# Side-chain swaps in a nanobody against a bacterial CoA-binding protein

The target was a bacterial CoA-binding protein, or possibly one domain of it. The modelled site combined aromatic and polar side chains on helices with neighbouring loops that offered backbone groups for hydrogen bonding.

Target sequence: MIEDDEALRKILQQVKKVAVIGIKDSSRGHEAAFTVPNYLAEHGYEIIPVNPSVDTALGKKAYDRIGEVPDKLDMVLIFRAPNNIPLHAAEVLEMENKPAVFWMQTGIRNMDAAHKLAKAGIQVVQDHCIYREHLRLIRE

Starting nanobody (VHH) sequence: QLQLVESGGGLVQAGGSLRLSCTASGSTTHMGWFRQGPGKEREFVAYIFWRSGNTYYADSVKGRFTISRDNAKNTLYLQMNSLKSEDTAVYYCAAADVELDGNFVWGKGTRVTVSS

Co-folded model of the target and the binder:
């Protein structure tokens, strides 16, 4: 699992196209699952929304499932409770073009899923707030 | 934890104007206004990003409300024009807080009442 600051910084500098599983729309505009993807979009990341409960987010139509995203993804960013992670990891492992990074937000960790993703060559970040890391490592 | 203090609420006739202010105790990457009407859930009104100055508005207030900031005073504003009775609500200032992993911290709210 990725914990090193230089590795985290490299990820944040290199990724551009980020699918966000569990993104919220502006009706939940106070929640991290909205505010953090909104922050990333403001900083040059292309956000692809994924949430069956949301029609649009950040001006884009949301996909119901990650496997439906046609784009080649640099990162999949997860805002889901830990018990949902095995499903999302399995869907990512089934993709023809797997993302380079699977990032789980604060409080989200699953070692079984993380090991399976890592074995497939995917860089895994657990229990890290990407907003906090971007502020800390990229510096505005 | 970031602290926010709103002011500027009051009683105003329909068609009137008010300007809300919110002073923040420290810096943040983005701030917004929310409101909660009687018997309703708190709803989004407007956002502004400090660095870019980009703004976003709820459809119900577009063209009538303007969000702005004064970086030197660490102060957020909401200019509310052409007020309607449905704008009656407690208005809350909110800001992204890194200590809350990007969740917003809230002010106490300032009450706006629009009479017909």
């Amino acid at each position: 699992m990725i914990e090193d600051d230089e590795a985290l910084r490299k990820i944040l500098q290199q990724v551009k196209k980020v699918a966000v599983i569990g993104i919220k729309d502006s009706s939940r505009g106070h929640e991290a699952a909205f505010t953090v993807p909104n922050y990333l979009a403001e900083h040059g990341y292309e956000i692809i929304p994924v949430n069956p409960s949301v029609d649009t987010a950040l001006g884009k139509k949301a996909y119901d499932r990650i496997g439906e995203v046609p784009d080649k993804l640099d990162m999949v960013l997860i805002f889901r409770a830990p018990n949902n992670i095995p499903l999302h990891a399995a869907e990512v492992l089934e993709m023809e073009n797997k993302p380079a990074v699977f990032w789980m937000q604060t409080g989200i960790r699953n070692m079984d899923a993380a090991h399976k993703l890592a074995k497939a060559g995917i860089q895994v970040v657990q229990d890290h707030c990407i907003y906090r890391e971007h502020l800390r490592l990229i510096r505005e | 934890q970031l602290q926010l203090v709103e002011s500027g609420g009051g009683l105003v006739q329909a068609g009137g104007s008010l300007r809300l202010s919110c002073t923040a105790s420290g810096s943040t990457t983005h701030m917004g206004w929310f409101r909660q009407g009687p018997g309703k859930e708190r709803e989004f009104v407007a956002y502004i990003f400090w660095r870019s100055g980009n703004t976003y508005y709820a459809d119900s207030v577009k063209g009538r409300f303007t969000i702005s900031r004064d970086n030197a005073k660490n102060t957020l504003y909401l200019q509310m024009n052409s007020l309607k009775s449905e704008d009656t609500a407690v208005y809350y200032c909110a800001a992204a807080d890194v200590e809350l992993d990007g969740n917003f911290v809230w002010g106490k709210g300032t009450r706006v009442t629009v009479s017909s």

All structures and effects came from comparing computed models, not from measurement. Residues are numbered sequentially along each chain, without an antibody numbering scheme. Every swap was made in the binder, and each variant was compared with the working design, the best one up to that point.

## The binder's CDR loops and their surroundings

The short version for D101T/G102Y: likely much worse binding. In the binder's CDR3, D101 had formed a salt bridge with target R132 and a hydrogen bond with target T106, while the G102 backbone bonded to target T35. The variant could not be placed reliably. Either the lost charge or a bulky ring replacing flexible glycine could have been responsible.

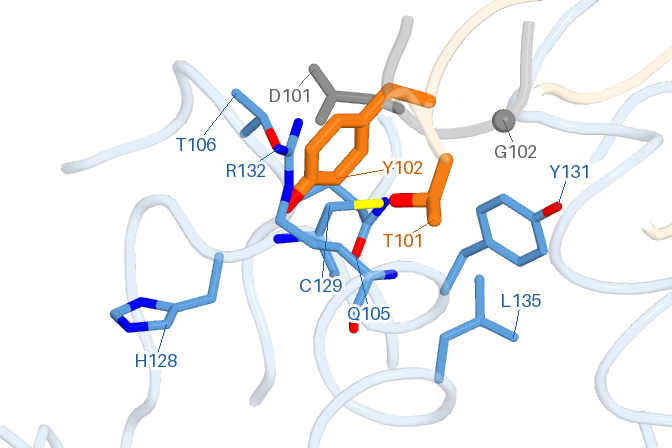
D101T/G102Y overlaid on the earlier complex, with old side chains gray, new ones orange, and target Q105, T106, H128, C129, Y131, R132 and L135 blue. Only one of the repeated predictions is pictured each time, with dashes for its possible hydrogen bonds; the description keeps to bonds found in a majority of the models.

H30W greatly weakened predicted binding. Binder H30, in CDR1, had hydrogen-bonded to the backbone of target T35, and with tryptophan no dependable complex emerged. The larger double ring may not have fitted so close to the helix.

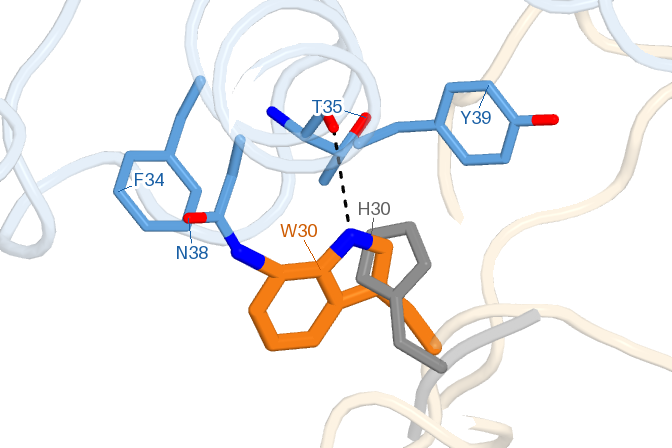
H30W beside target F34, T35, N38 and Y39.

V98Q on the binder sent predicted binding far below that of the working design. V98, in CDR3, had nestled against target Y131, R132 and L135, with a backbone hydrogen bond to R132. The variant's placement was uncertain, but this patch plausibly suited a compact hydrophobic group better than a longer, polar amide.

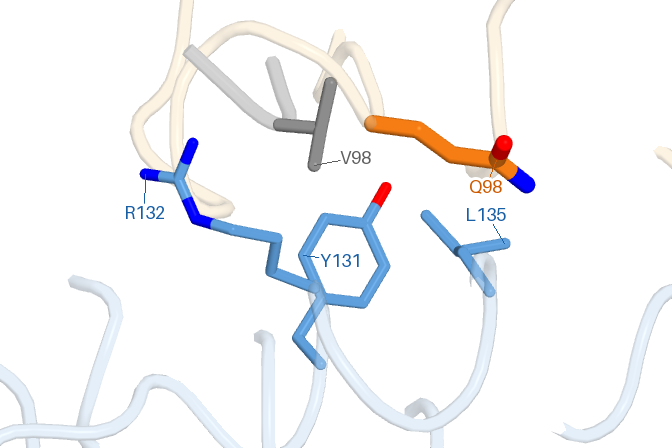
V98Q overlaid on the earlier complex, near target Y131, R132 and L135.

What Y56R/N103D did to modelled binding was weaken it sharply. Binder Y56 had only grazed target N38 and E42, whereas binder N103 had hydrogen-bonded to the backbone of target A32. No clear binding arrangement remained. Both swaps introduced charge, and aspartate lacks asparagine's hydrogen-bond donor, but their effects could not be separated.

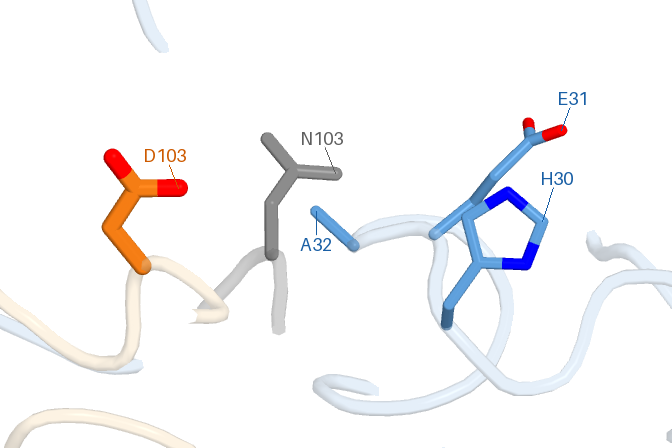
N103D overlaid on the earlier complex, near target H30, E31 and A32.

In the D101P variant, the predicted association with the target was much weaker than in the working design. Proline removed the carboxylate that had engaged target R132 and T106, and the binder found no convincing position. Both variants lacking D101 had thus fared badly, consistent with a need for its charge, although proline could also have distorted the loop.

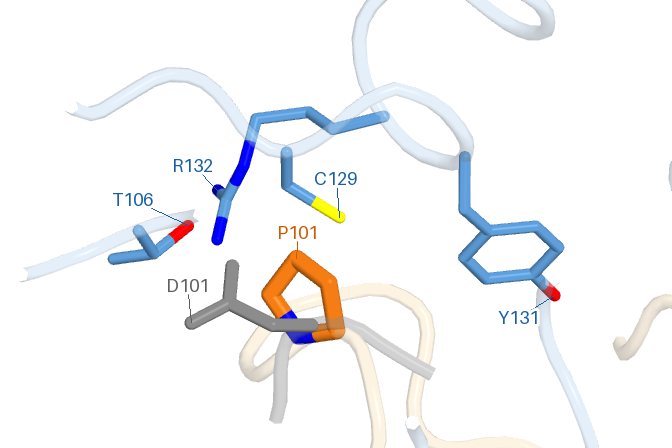
D101P overlaid on the earlier complex, near target T106, C129, Y131 and R132.

## The target helix around N38 and the loop before it

The short version for F49Y: likely better binding. Binder F49, at the start of CDR2, had rested against target N38, Y39 and E42. Tyrosine kept the Y39 and E42 contacts and added a hydrogen bond to target H43, so its hydroxyl probably supplied a useful polar anchor. Binder H30 also gained a hydrogen bond to target N38 and contact with target Y39. This variant became the working design.

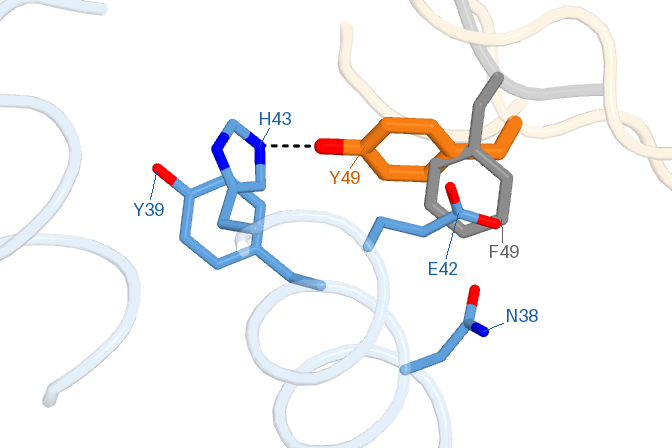
F49Y beside target N38, Y39, E42 and H43.

T29K/F104V was predicted to weaken binding severely. Binder T29 had touched target Y39 and hydrogen-bonded to target Y131. Binder F104 had covered target G29, H30 and T35, pairing backbone to backbone with that histidine. The variant had no trustworthy orientation. Lysine may have crowded the tyrosines, or valine may have left a gap at the loop.

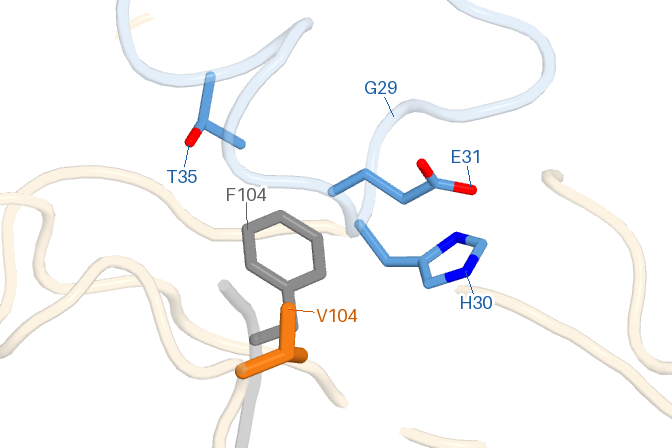
F104V overlaid on the earlier complex, near target G29, H30, E31 and T35.

Y49N on the binder brought expected binding steeply down from the working design. It removed the ring that had lain against target Y39 and E42 and the hydroxyl within reach of target H43. The complex became uncertain, suggesting that asparagine offered no adequate substitute for those contacts.

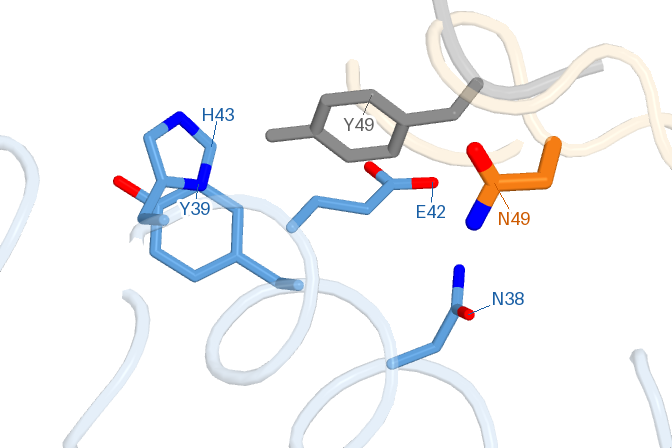
Y49N beside target N38, Y39, E42 and H43.

What N103L did to predicted binding was weaken it. Leucine could not reproduce asparagine's hydrogen bond to the backbone of target A32, and only brushed target H30, E31 and A32. Neighbouring binder F104 also lost its backbone bond to target H30, so N103 may have helped to position this part of CDR3. New contacts from binder F44 to target S26 and from binder E99 to target R132 evidently did not compensate.

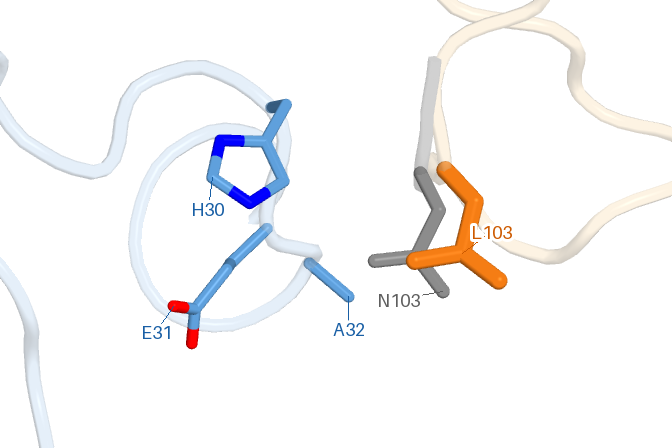
N103L beside target H30, E31 and A32.

In the Y47H/Y49S variant, modelled binding was far stronger than in the working design. Binder Y47, in the framework just before CDR2, had contacted target F34. Histidine kept that contact, reached target S26 and G29, and hydrogen-bonded to the S26 backbone. Binder S49 exchanged the tyrosine's contacts for hydrogen bonds to target N38 and E42.

Nearby, binder R51 gained a bond to the backbone of target E42, while binder H30 and N54 lost their bonds to target T35 and E42, respectively. The smaller pair may have let this face settle more closely against the helix and loop, though this comparison could not divide the credit. Both swaps were carried forward.

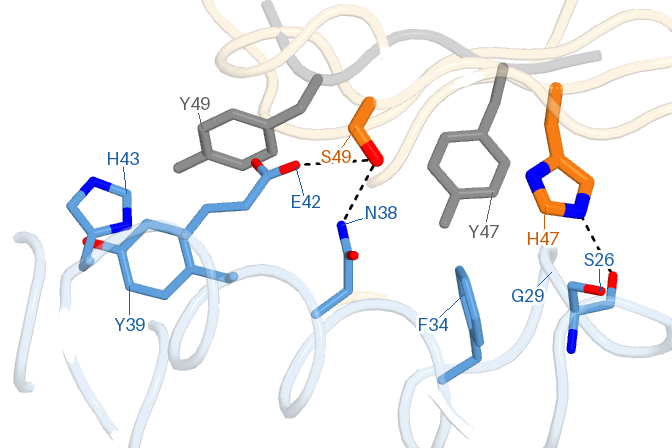
Y47H/Y49S beside target S26, G29, F34, N38, Y39, E42 and H43.

F104Y greatly weakened computed binding. Binder F104 had lain against target G29 and H30, with a backbone bond to the latter. Adding just a hydroxyl left the complex poorly defined, perhaps because the ring's tip had neither room nor a partner for a polar group.

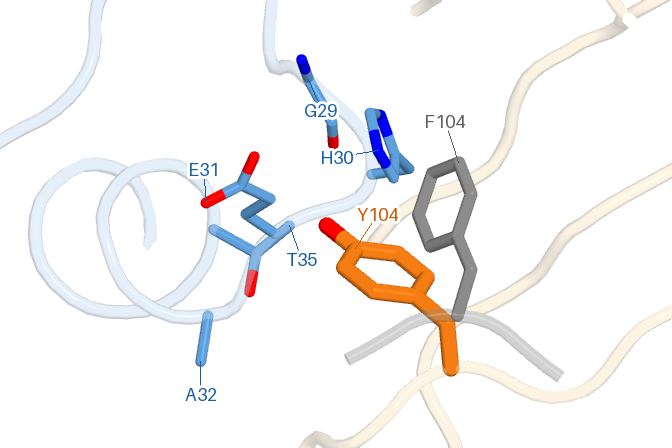
F104Y overlaid on the earlier complex, near target G29, H30, E31, A32 and T35.

H47Y on the binder put predicted binding far below that of the working design. The restored tyrosine touched target F34 and hydrogen-bonded to target N38, but gave up histidine's hold on target S26 and G29. Binder H30 also shifted from target F34 and T35 towards Y39 and E42. This reversal isolated H47 as important alongside S49, probably through its fit to the target loop.

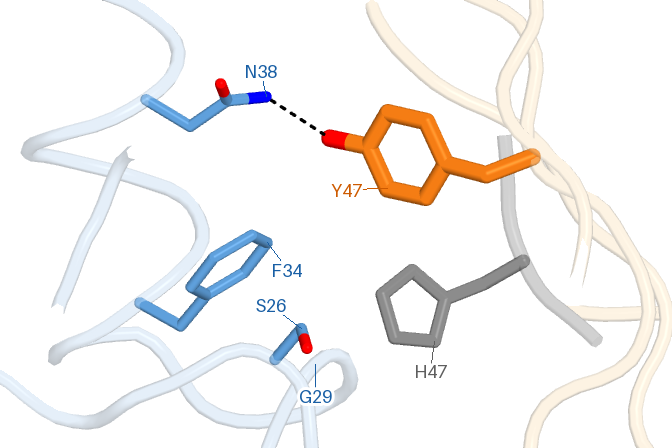
H47Y beside target S26, G29, F34 and N38.

What H47L/V98W did to expected binding was weaken it drastically. The binder was modelled in a different position, with L47 against target P86 and W98 against target I21, P52, R80 and H88. Losing histidine's hydrogen bond, overfilling the valine's patch, or both may have disfavored the original site.

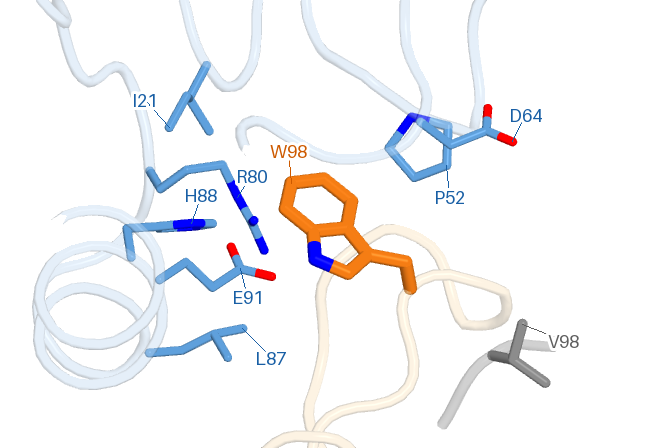
V98W with the old binder overlaid on the new arrangement, near target I21, P52, D64, R80, L87, H88 and E91.

## The binder's CDR2 face and neighbouring loops

In the Y56L variant, the predicted association was much weaker than in the working design. Binder Y56, marginal at the start, had by now come to lie against target S26 and F34. Leucine retained only the F34 contact, and binder H47 lost both its contact and its hydrogen bond with target S26. The tyrosine therefore seemed to support H47 at the loop.

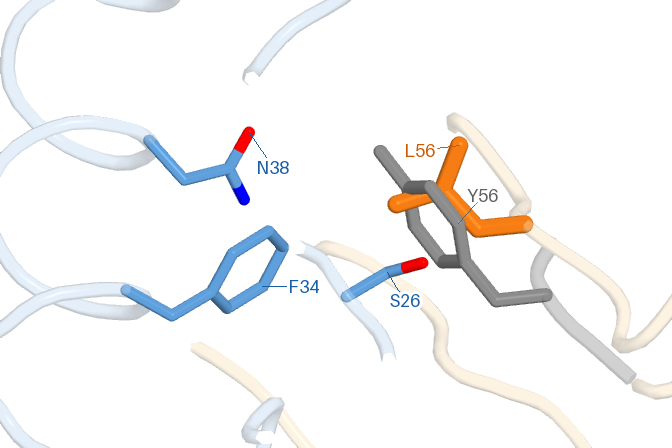
Y56L beside target S26, F34 and N38.

The short version for S49Y/N103I: likely much worse binding. The swaps removed the serine that bonded to target N38 and E42 and the asparagine that bonded to target A32, and no credible complex was obtained. Tyrosine had helped earlier, but in place of phenylalanine and alongside binder Y47. Its role here was unclear, since isoleucine could have incurred a cost like that of N103L.

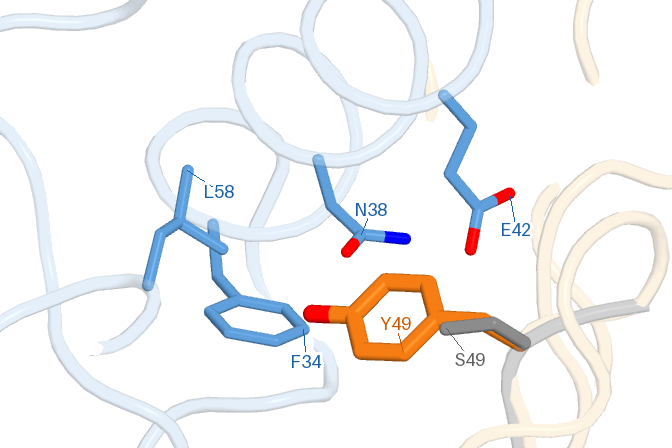
S49Y overlaid on the earlier complex, near target F34, N38, E42 and L58.

R51Y/D97Y was predicted to weaken binding greatly. Binder R51 had hydrogen-bonded to target H43 and the E42 backbone and formed a salt bridge with target E140, whereas binder D97 had scarcely reached target Y131. Neither tyrosine contacted the target consistently. Loss of the arginine's network was the more visible explanation, although D97 could have mattered for the shape of CDR3.

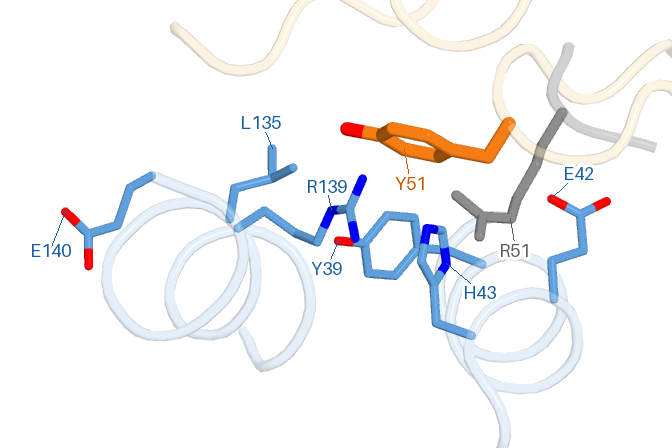
R51Y beside target Y39, E42, H43, L135, R139 and E140.

H30F/N54I on the binder drove modelled binding sharply down from the working design. Binder F30 kept histidine's contacts with target F34 and T35 and added G29 and N38, while binder I54 lost asparagine's faint contact with target E42. Elsewhere, binder H47 lost its packing against target S26 and F34, and binder S49 lost its bond to target E42. Broader contact at one position may have come at the expense of neighbouring anchors, but neither swap was tested alone.

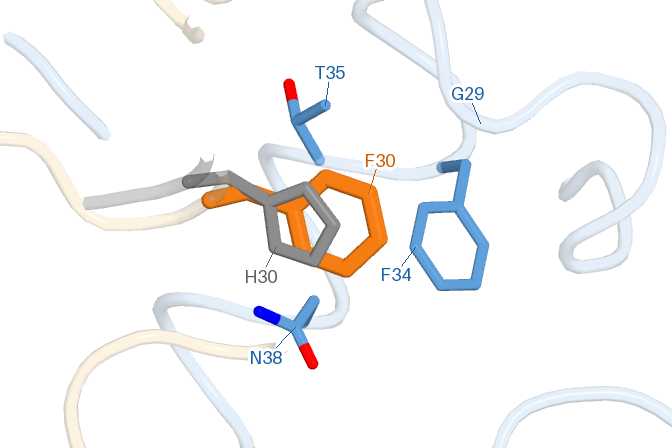
H30F beside target G29, F34, T35 and N38.

## The interface as a whole

The best design overall carried Y47H/F49S relative to the start. Its predicted binding was far better than the starting nanobody's, and its interface was modelled with confidence.

Final sequence: QLQLVESGGGLVQAGGSLRLSCTASGSTTHMGWFRQGPGKEREFVAHISWRSGNTYYADSVKGRFTISRDNAKNTLYLQMNSLKSEDTAVYYCAAADVELDGNFVWGKGTRVTVSS

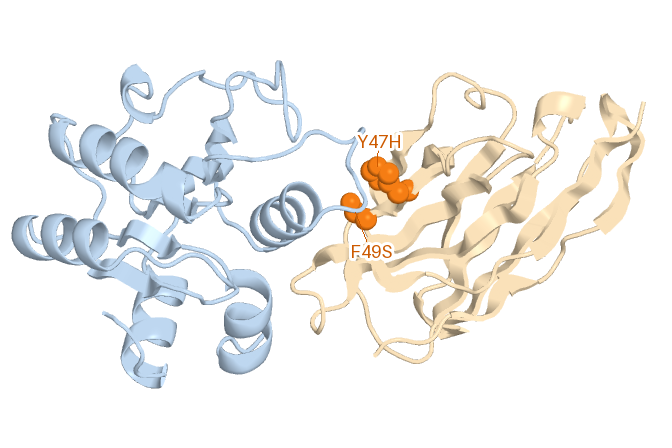
The final complex, with the target pale blue, the binder pale orange and the side chains changed by Y47H/F49S as orange spheres.

Along the target's S26–H43 stretch, the predictions favored histidine at binder position 47 to bond with the loop backbone, paired with serine at 49 to bond with target N38 and E42. They also favored keeping tyrosine at binder position 56 against target S26 and F34 and, less certainly, a long, positive side chain at 51 to reach target H43 and E140.

In CDR3, the predictions favored compact, hydrophobic V98 against target Y131, R132 and L135, and acidic D101 opposite target R132. They preferred the amide of binder N103 at the backbone of target A32, and the unsubstituted ring of binder F104 against target G29 and H30.

The single swaps they disfavored were tryptophan at binder position 30, leucine at 56 or 103, glutamine at 98, proline at 101 and tyrosine at 104. Positions 47 and 49 were best judged together, since asparagine at 49 fared poorly beside Y47, as did tyrosine at 47 beside S49. Overall, the models favored well-placed polar groups and closely fitting side chains over added bulk or hydrophobic replacements for hydrogen-bonding residues.